The target is a Bacillales protein of the acetyltransferase (GNAT) family.

Target sequence: MSIRKATKRETQQIVGHSLHVLKEASMGHIPPKKEKALQMVSPFLSDGGYYLVYTDTDRDEIRGWIGIGSTTDYYTDKPVGIIPELYVLPQYRKHGIAEKLCTEALKHLRKSGFSVVQLNVFAGNAIKSFYQKLGFKEVTTLMEKNLD

Starting binder sequence: MSKEDIDRLNELVDEMKEVAGKDSKASKEEKQAFLDKVISFAESIIDADPNVSQSDNSMWVLALLMIVKYKADKNGLDEESKEKVKELIKRVEN

This is the structural model for those sequences.
């Protein structure tokens, strides 16, 4: 098993999953549309972002992936690292793959000079506690009220 | 749409990310000319495939087009070219 930067072919395969990944991650908060899923992916890929893949080295089979990118922090105007996506195929979950991917992504971002890494978690997604165990802390929460 | 066409579009988009990137020394005119080259190629392969929206590769083609649009917006390129990219995105999405 290895963690490495995705090839171009592997990136194409990962992006092919983006709609499904959005459906699962958004917990029903976002309509599952192709353009919306790609709005989360295309900017970071355009700006030098990439995926890391967790693969079976014997079969070269992707079992999970994590996105790495950067953006400008709205409050500080400084560049920050981002993790726009983390996904492990359902059959390979509960084997520590997500933690290994995240730990490796944080190393990549630190080597790139980022001291802060940010990400978003949709309300109701259990992955929030996973990130908290890795030391992520809440910065802000988006609240909504339906007036109908 | 053939694998060769998609690979060529990807190559052009990768070149556009360099030409229209933050560290690029290309003039706005050079960026605009390259954008129009990418759009022309994308349009030709989409025109040749009336079922592109239903293909297994539609998500990747959409992603490439959205990268092109993103770079055109960030570089303040011609509105006519940006509208063409939006049109191509709609054709591939639907």
């Amino acid at each position: 098993m290895s963690i490495r930067k995705a090839t171009k072919r592997e990136t194409q395969q990962i992006v092919g999953h983006s709609l499904h990944v959005l459906k699962e991650a958004s917990m029903g908060h976002i309509p599952p549309k192709k353009e919306k899923a790609l709005q989360m992916v295309s900017p970071f890929l355009s700006d030098g972002g990439y995926y890391l893949v967790y693969t079976d080295t014997d079969r070269d089979e992707i079992r999970g992936w994590i996105g790495i990118g950067s953006t400008t922090d709205y409050y500080t105007d400084k560049p920050v690292g981002i993790i726009p996506e983390l996904y492990v195929l359902p059959q390979y979950r509960k084997h520590g793959i997500a933690e290994k991917l995240c730990t490796e992504a944080l190393k990549h971002l630190r080597k790139s000079g980022f001291s802060v890494v940010q990400l978003n978690v949709f309300a109701g997604n259990a992955i929030k506690s996973f990130y908290q165990k890795l030391g992520f802390k809440e910065v802000t929460t988006l609240m909504e009220k339906n007036l109908d | 749409m053939s694998k060769e066409d998609i690979d060529r579009l990807n190559e052009l988009v990768d070149e556009m990310k360099e030409v229209a990137g933050k560290d690029s020394k290309a003039s706005k005119e050079e960026k605009q000319a390259f954008l129009d080259k990418v759009i022309s190629f994308a349009e030709s392969i989409i025109d040749a495939d009336p079922n592109v929206s239903q293909s297994d590769n539609s998500m990747w083609v959409l992603a490439l087009l959205m990268i092109v649009k993103y770079k055109a917006d960030k570089n303040g390129l011609d509105e006519e070219s940006k509208e063409k990219v939006k049109e191509l995105i709609k054709r591939v999405e639907n």

All structures and effects described here come from computational prediction, and no binding was measured.

## Step 1: Y70F

The starting design is the first template, the design against which substitutions are judged. Its Y70, on helix 3, lies against target P43, S46 and D47 and hydrogen-bonds to D47. Y70F is predicted to be strongly deleterious, and the complex can no longer be modelled reliably. Phenylalanine lacks only the hydroxyl, which suggests that a polar tip reaching D47 matters here.

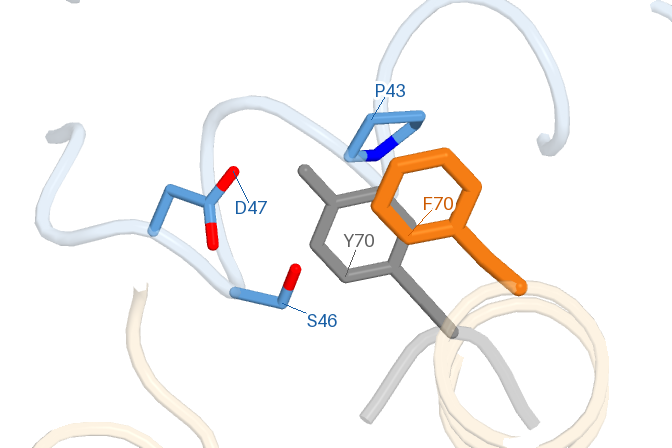
Y70F beside target P43, S46 and D47, with the old side chain gray, the new one orange and target residues blue, as in all close-ups. The close-ups each come from a single predicted structure, whose polar contacts are dashed; some don't hold up in repeat predictions, and the text doesn't count them.

## Step 2: L62M+A63G+K71D

On binder helix 3, L62 contacts target K34 and L38, A63 grazes V15, L38 and S42, and K71 touches S46 and forms a salt bridge with D47. The variant is predicted to bind far more weakly, with no dependable placement. Aspartate may repel target D47 and glycine may loosen the helix, but these effects cannot be separated.

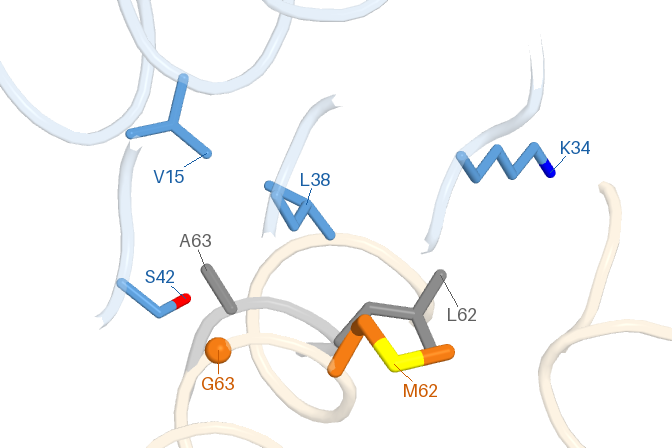
L62M+A63G laid onto the template's pose, with target V15, K34, L38 and S42.

## Step 3: D14W+M66H+I67H

Binder D14, on helix 1, pairs with target K8. On helix 3, M66 rests against target E35, L38 and Q39, and I67 against S42 and S46. The predicted effect is severely deleterious, leaving the binding mode uncertain. Tryptophan cannot keep the salt bridge, and polar histidine rings may fit poorly where aliphatic chains sat.

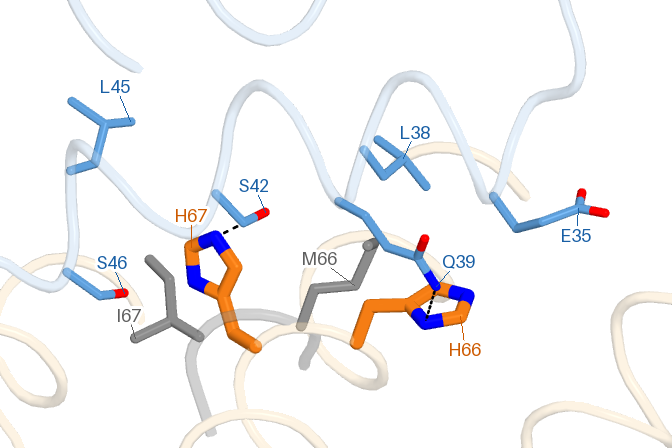
M66H+I67H with target E35, L38, Q39, S42, L45 and S46.

## Step 4: W60S

W60, on binder helix 3, covers target T11, Q12 and V15. With serine, predicted binding is much weaker and no credible complex emerges. As the only substitution, W60S points to the importance of the indole, whose broad face probably buries surface that a small polar group leaves exposed.

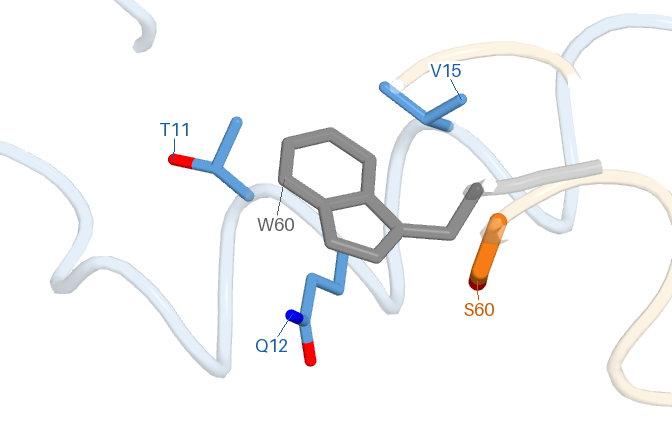
W60S with target T11, Q12 and V15.

## Step 5: K17L

K17, on binder helix 1, hydrogen-bonds to the backbone of target L45 and leans on S46. K17L is predicted to be beneficial and becomes the template.

Leucine gives up the hydrogen bond and only brushes S46. Elsewhere, binder N10 and W60 gain contact with target K8, while I67 loses S46. The local contacts do not explain the gain, though the binder may settle slightly differently.

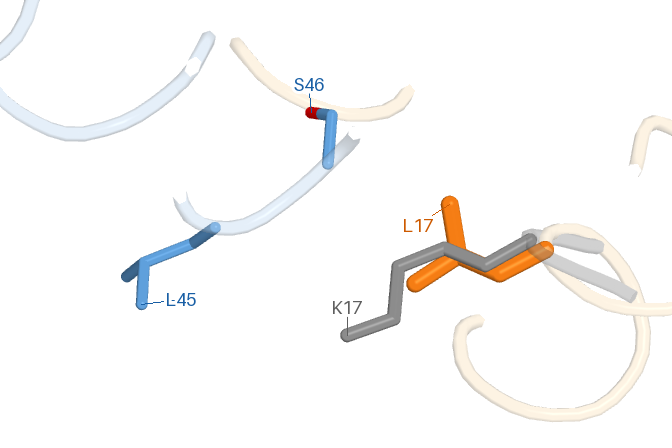
K17L with target L45 and S46.

## Step 6: A63V+I67V+E93K

Binder A63 contacts target L38, and I67 contacts S42. E93, on helix 4, touches target K34 and hydrogen-bonds to the backbone of E35, close to that residue's negative charge. This combination is predicted to bind much more weakly.

V63 keeps L38, V67 shifts to S46, and K93 forms a salt bridge with E35. Binder N57 and S58 gain hydrogen bonds, but M59 trades target G16 for A37, and M66 loses E35 and Q39. Disturbed packing along helix 3 may outweigh the new polar contacts.

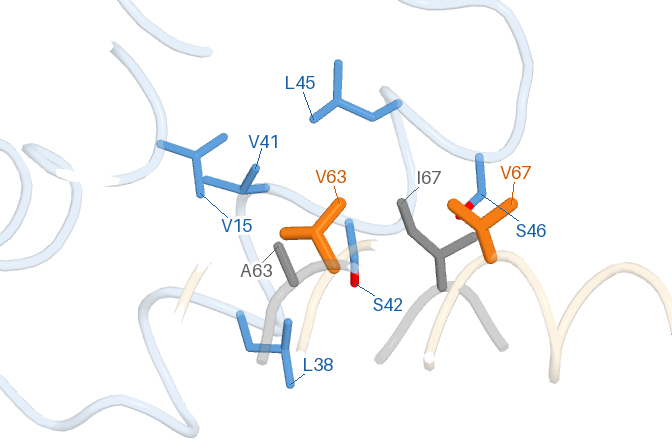
A63V+I67V with target V15, L38, V41, S42, L45 and S46.

## Step 7: D14E+S53A+E93V

Binder D14 pairs with target K8, the loop residue S53 lightly touches K34, and E93 meets K34 and the E35 backbone. Together the substitutions are predicted to be deleterious.

E14 preserves the salt bridge and A53 stays marginal. V93 rests on target E35 without the charge clash or the hydrogen bond, and binder W60 loses K8. The lost contacts may explain the decline, and removing the clash is evidently not enough in this combination.

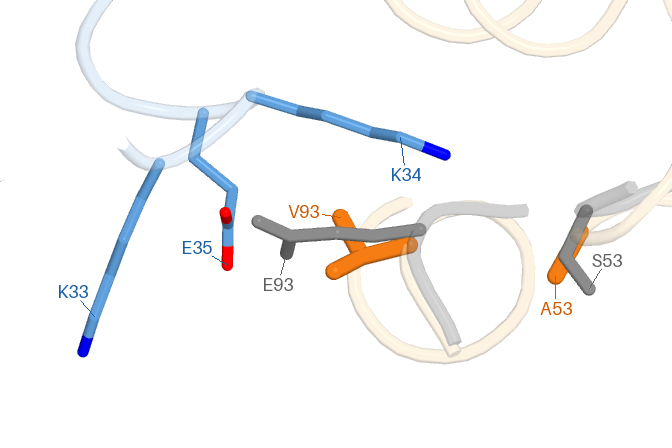
E93V+S53A with target K33, K34 and E35.

## Step 8: D14W+M59G+W60Q

Besides the salt bridge from binder D14 to target K8, this step alters two helix 3 neighbours: M59, against target G16, K34 and L38, and W60, against K8, T11, Q12 and V15. The prediction is for far weaker binding, without a trustworthy arrangement of the chains. Losing tryptophan could suffice, as in step 4, and glycine removes more nonpolar surface.

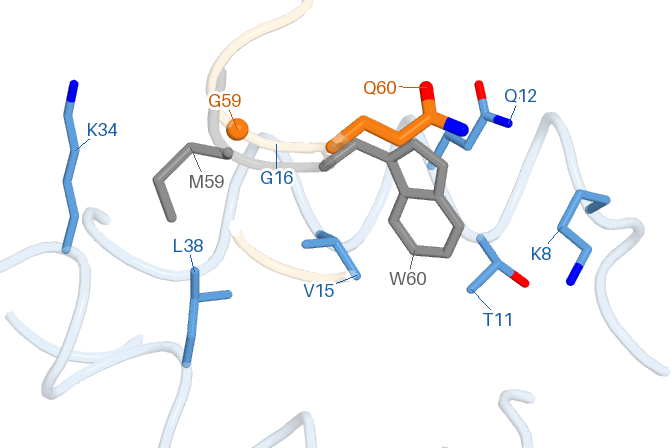
M59G+W60Q laid onto the template's pose, with target K8, T11, Q12, V15, G16, K34 and L38.

## Step 9: I6V+L17F+Y70F

On binder helix 1, I6 and L17 just reach target Q12 and S46, respectively, while Y70 on helix 3 hydrogen-bonds to D47. A strongly deleterious effect is predicted, and the complex is poorly defined. Y70F did this alone in step 1, so little can be learned about its companions.

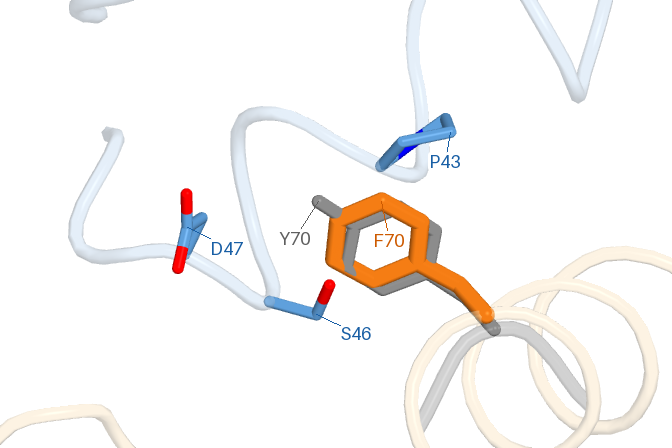
Y70F with target P43, S46 and D47.

## Step 10: L62D+A63L+Y70N

Binder L62 and A63 both contact target L38, L62 also meets K34, and Y70 spans P43, S46 and D47. The variant is expected to bind far more weakly and cannot be placed with confidence. Aspartate brings charge to a nonpolar contact, leucine may crowd the alanine's space, and asparagine may be too short to reach D47.

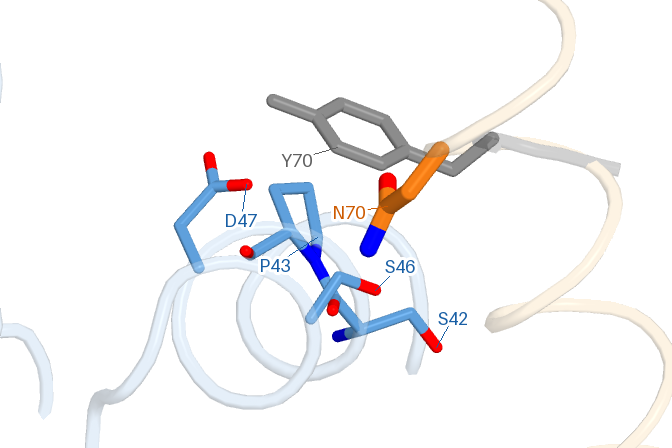
Y70N laid onto the template's pose, with target S42, P43, S46 and D47.

## Step 11: K3D+I67M+Y70R

Binder K3, on helix 1, lies at the fringe near target R9. I67 touches target S42, and Y70 contacts P43, S46 and D47. This variant is predicted to bind more tightly and replaces the template, carrying K17L with it.

D3 remains peripheral, while M67 extends across target S42, L45 and S46. R70 keeps P43, hydrogen-bonds to S46 and forms a salt bridge with D47. Binder K71 gains a hydrogen bond to the S46 backbone, though M66 loses E35. Arginine plausibly supplies the long reach and polar tip of tyrosine with a complementary charge, but no substitution can be credited alone.

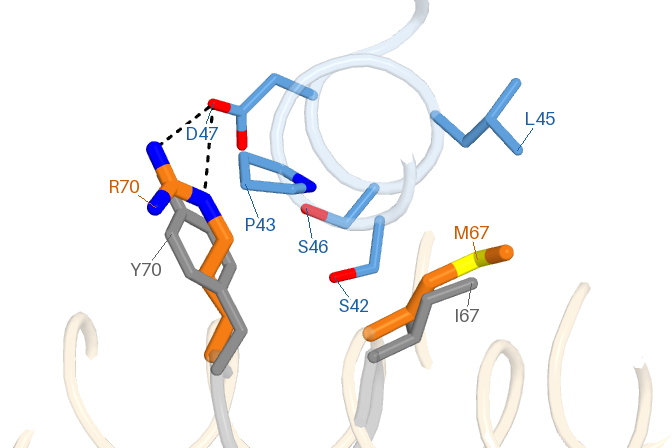
Y70R+I67M with target S42, P43, L45, S46 and D47.

## Step 12: M67S

Binder M67 lies across target S42, L45 and S46. Serine here is predicted to be highly deleterious. S67 and the backbone of binder A63 form hydrogen bonds to target S42, but the methionine's packing disappears, as does the bond from K71 to the S46 backbone. Filling this space appears to matter more than adding hydrogen bonds.

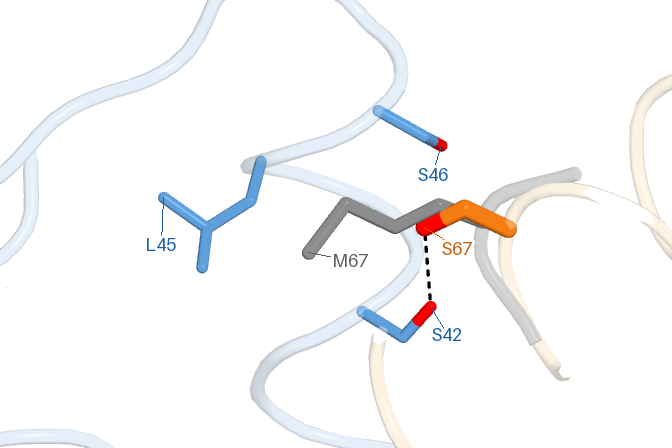
M67S with target S42, L45 and S46.

## Step 13: L17K+A63V+M66Y

Binder L17 now sits against target S46, A63 skims V15, L38 and S42, and M66 contacts L38 and Q39. Predicted binding is weaker than the template's.

The restored K17 finds no stable partner, V63 makes only glancing contacts, and Y66 points toward target S42 and S46. Despite some gains elsewhere, binder M67 loses S42, R70 loses P43, and K71 loses its backbone hydrogen bond. The tyrosine may displace its neighbours, and undoing step 5 may also contribute.

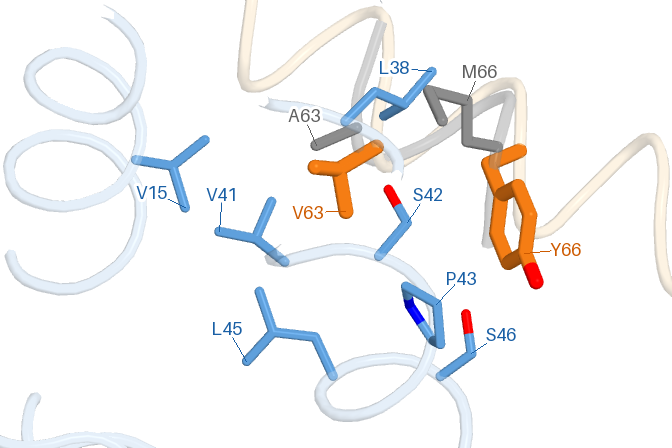
M66Y+A63V with target V15, L38, V41, S42, P43, L45 and S46.

## Step 14: L17F+N57Q+E93D

Binder L17 contacts target S46, N57 on helix 3 is just within reach of Q12, and E93 sits near the like-charged E35. These substitutions are predicted to be strongly deleterious.

F17 touches target L45 and S46, Q57 stays marginal, and D93 hydrogen-bonds to the E35 backbone while retaining the charge clash. Binder W60 loses K8, but D14, M59 and A63 gain contacts, so the size of the drop has no clear explanation.

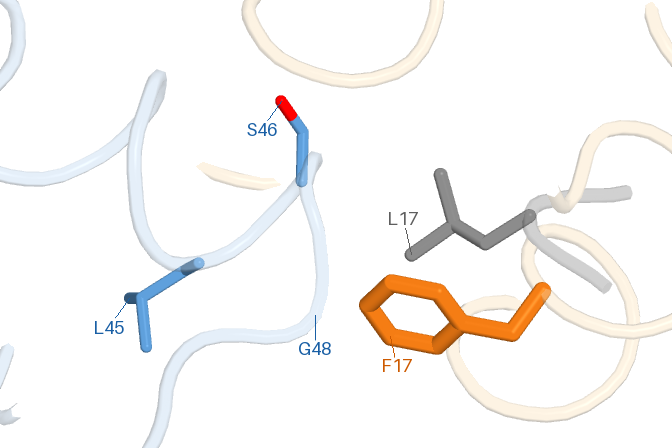
L17F with target L45, S46 and G48.

## Step 15: N57Q+S58Q+E93Q

On binder helix 3, N57 and S58 have only faint contact with target Q12 and K34, respectively, while E93 lies near E35. The variant is predicted to bind far more weakly, and its position on the target is unresolved. Such slight contacts do not account for the result.

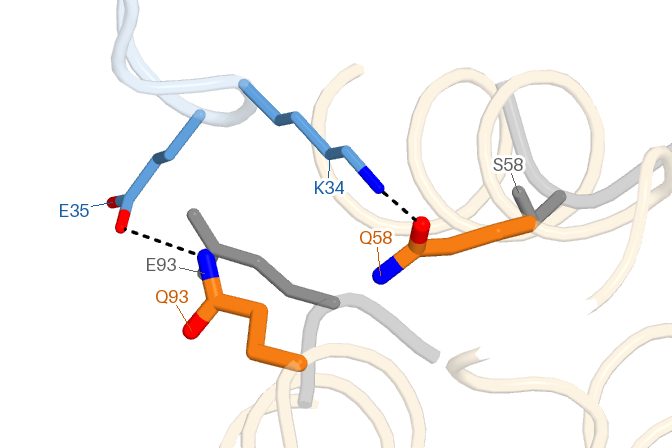
E93Q+S58Q with target K34 and E35.

## Step 16: I6Q+D7E+M67N

On binder helix 1, I6 grazes target Q12 and D7 forms a salt bridge with R9. M67 covers target S42, L45 and S46. A severely deleterious effect is predicted, with no reliable model of the complex. A short polar residue at 67 echoes step 12, although the other substitutions may share responsibility.

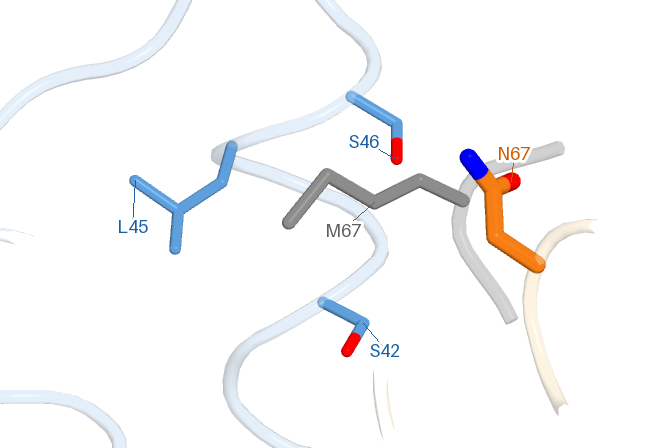
M67N with target S42, L45 and S46.

## What the target wants

The best design is the template from step 11, which carries K3D+K17L+I67M+Y70R. It is predicted to bind far more tightly than the starting design, through a confidently modelled interface.

Final binder sequence: MSDEDIDRLNELVDEMLEVAGKDSKASKEEKQAFLDKVISFAESIIDADPNVSQSDNSMWVLALLMMVKRKADKNGLDEESKEKVKELIKRVEN

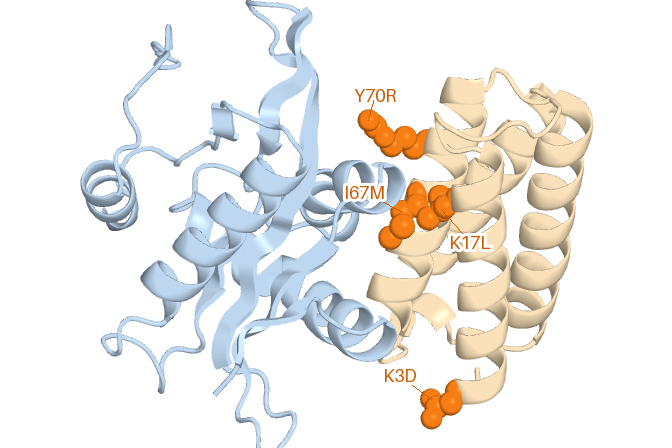
The final complex, with the target pale blue, the binder pale orange and side chains that differ from the start as orange spheres.

The predictions favor a binder whose helix 3 lays large nonpolar side chains along the target's helices. W60 covers target K8, T11, Q12 and V15, and M67 spans S42, L45 and S46, with single substitutions supporting both. M59, L62 and M66 surround target L38, with a small alanine at 63, although these positions were only changed in combinations.

Complementary charges flank this core. Binder position 70 appears to need a long hydrogen-bond donor, and R70, K71 and K74 all pair with target D47. On helix 1, acidic D7 and D14 meet target R9 and K8, and leucine is favored over lysine at 17.

The predictions argue against small polar residues at binder positions 60 and 67, phenylalanine at 70 and, less directly, acidic residues facing target D47 or L38. Binder E93 remains close to target E35, yet no variant that replaced it was predicted to bind more tightly. New hydrogen bonds or salt bridges appear to be a poor trade when they cost packing along helix 3.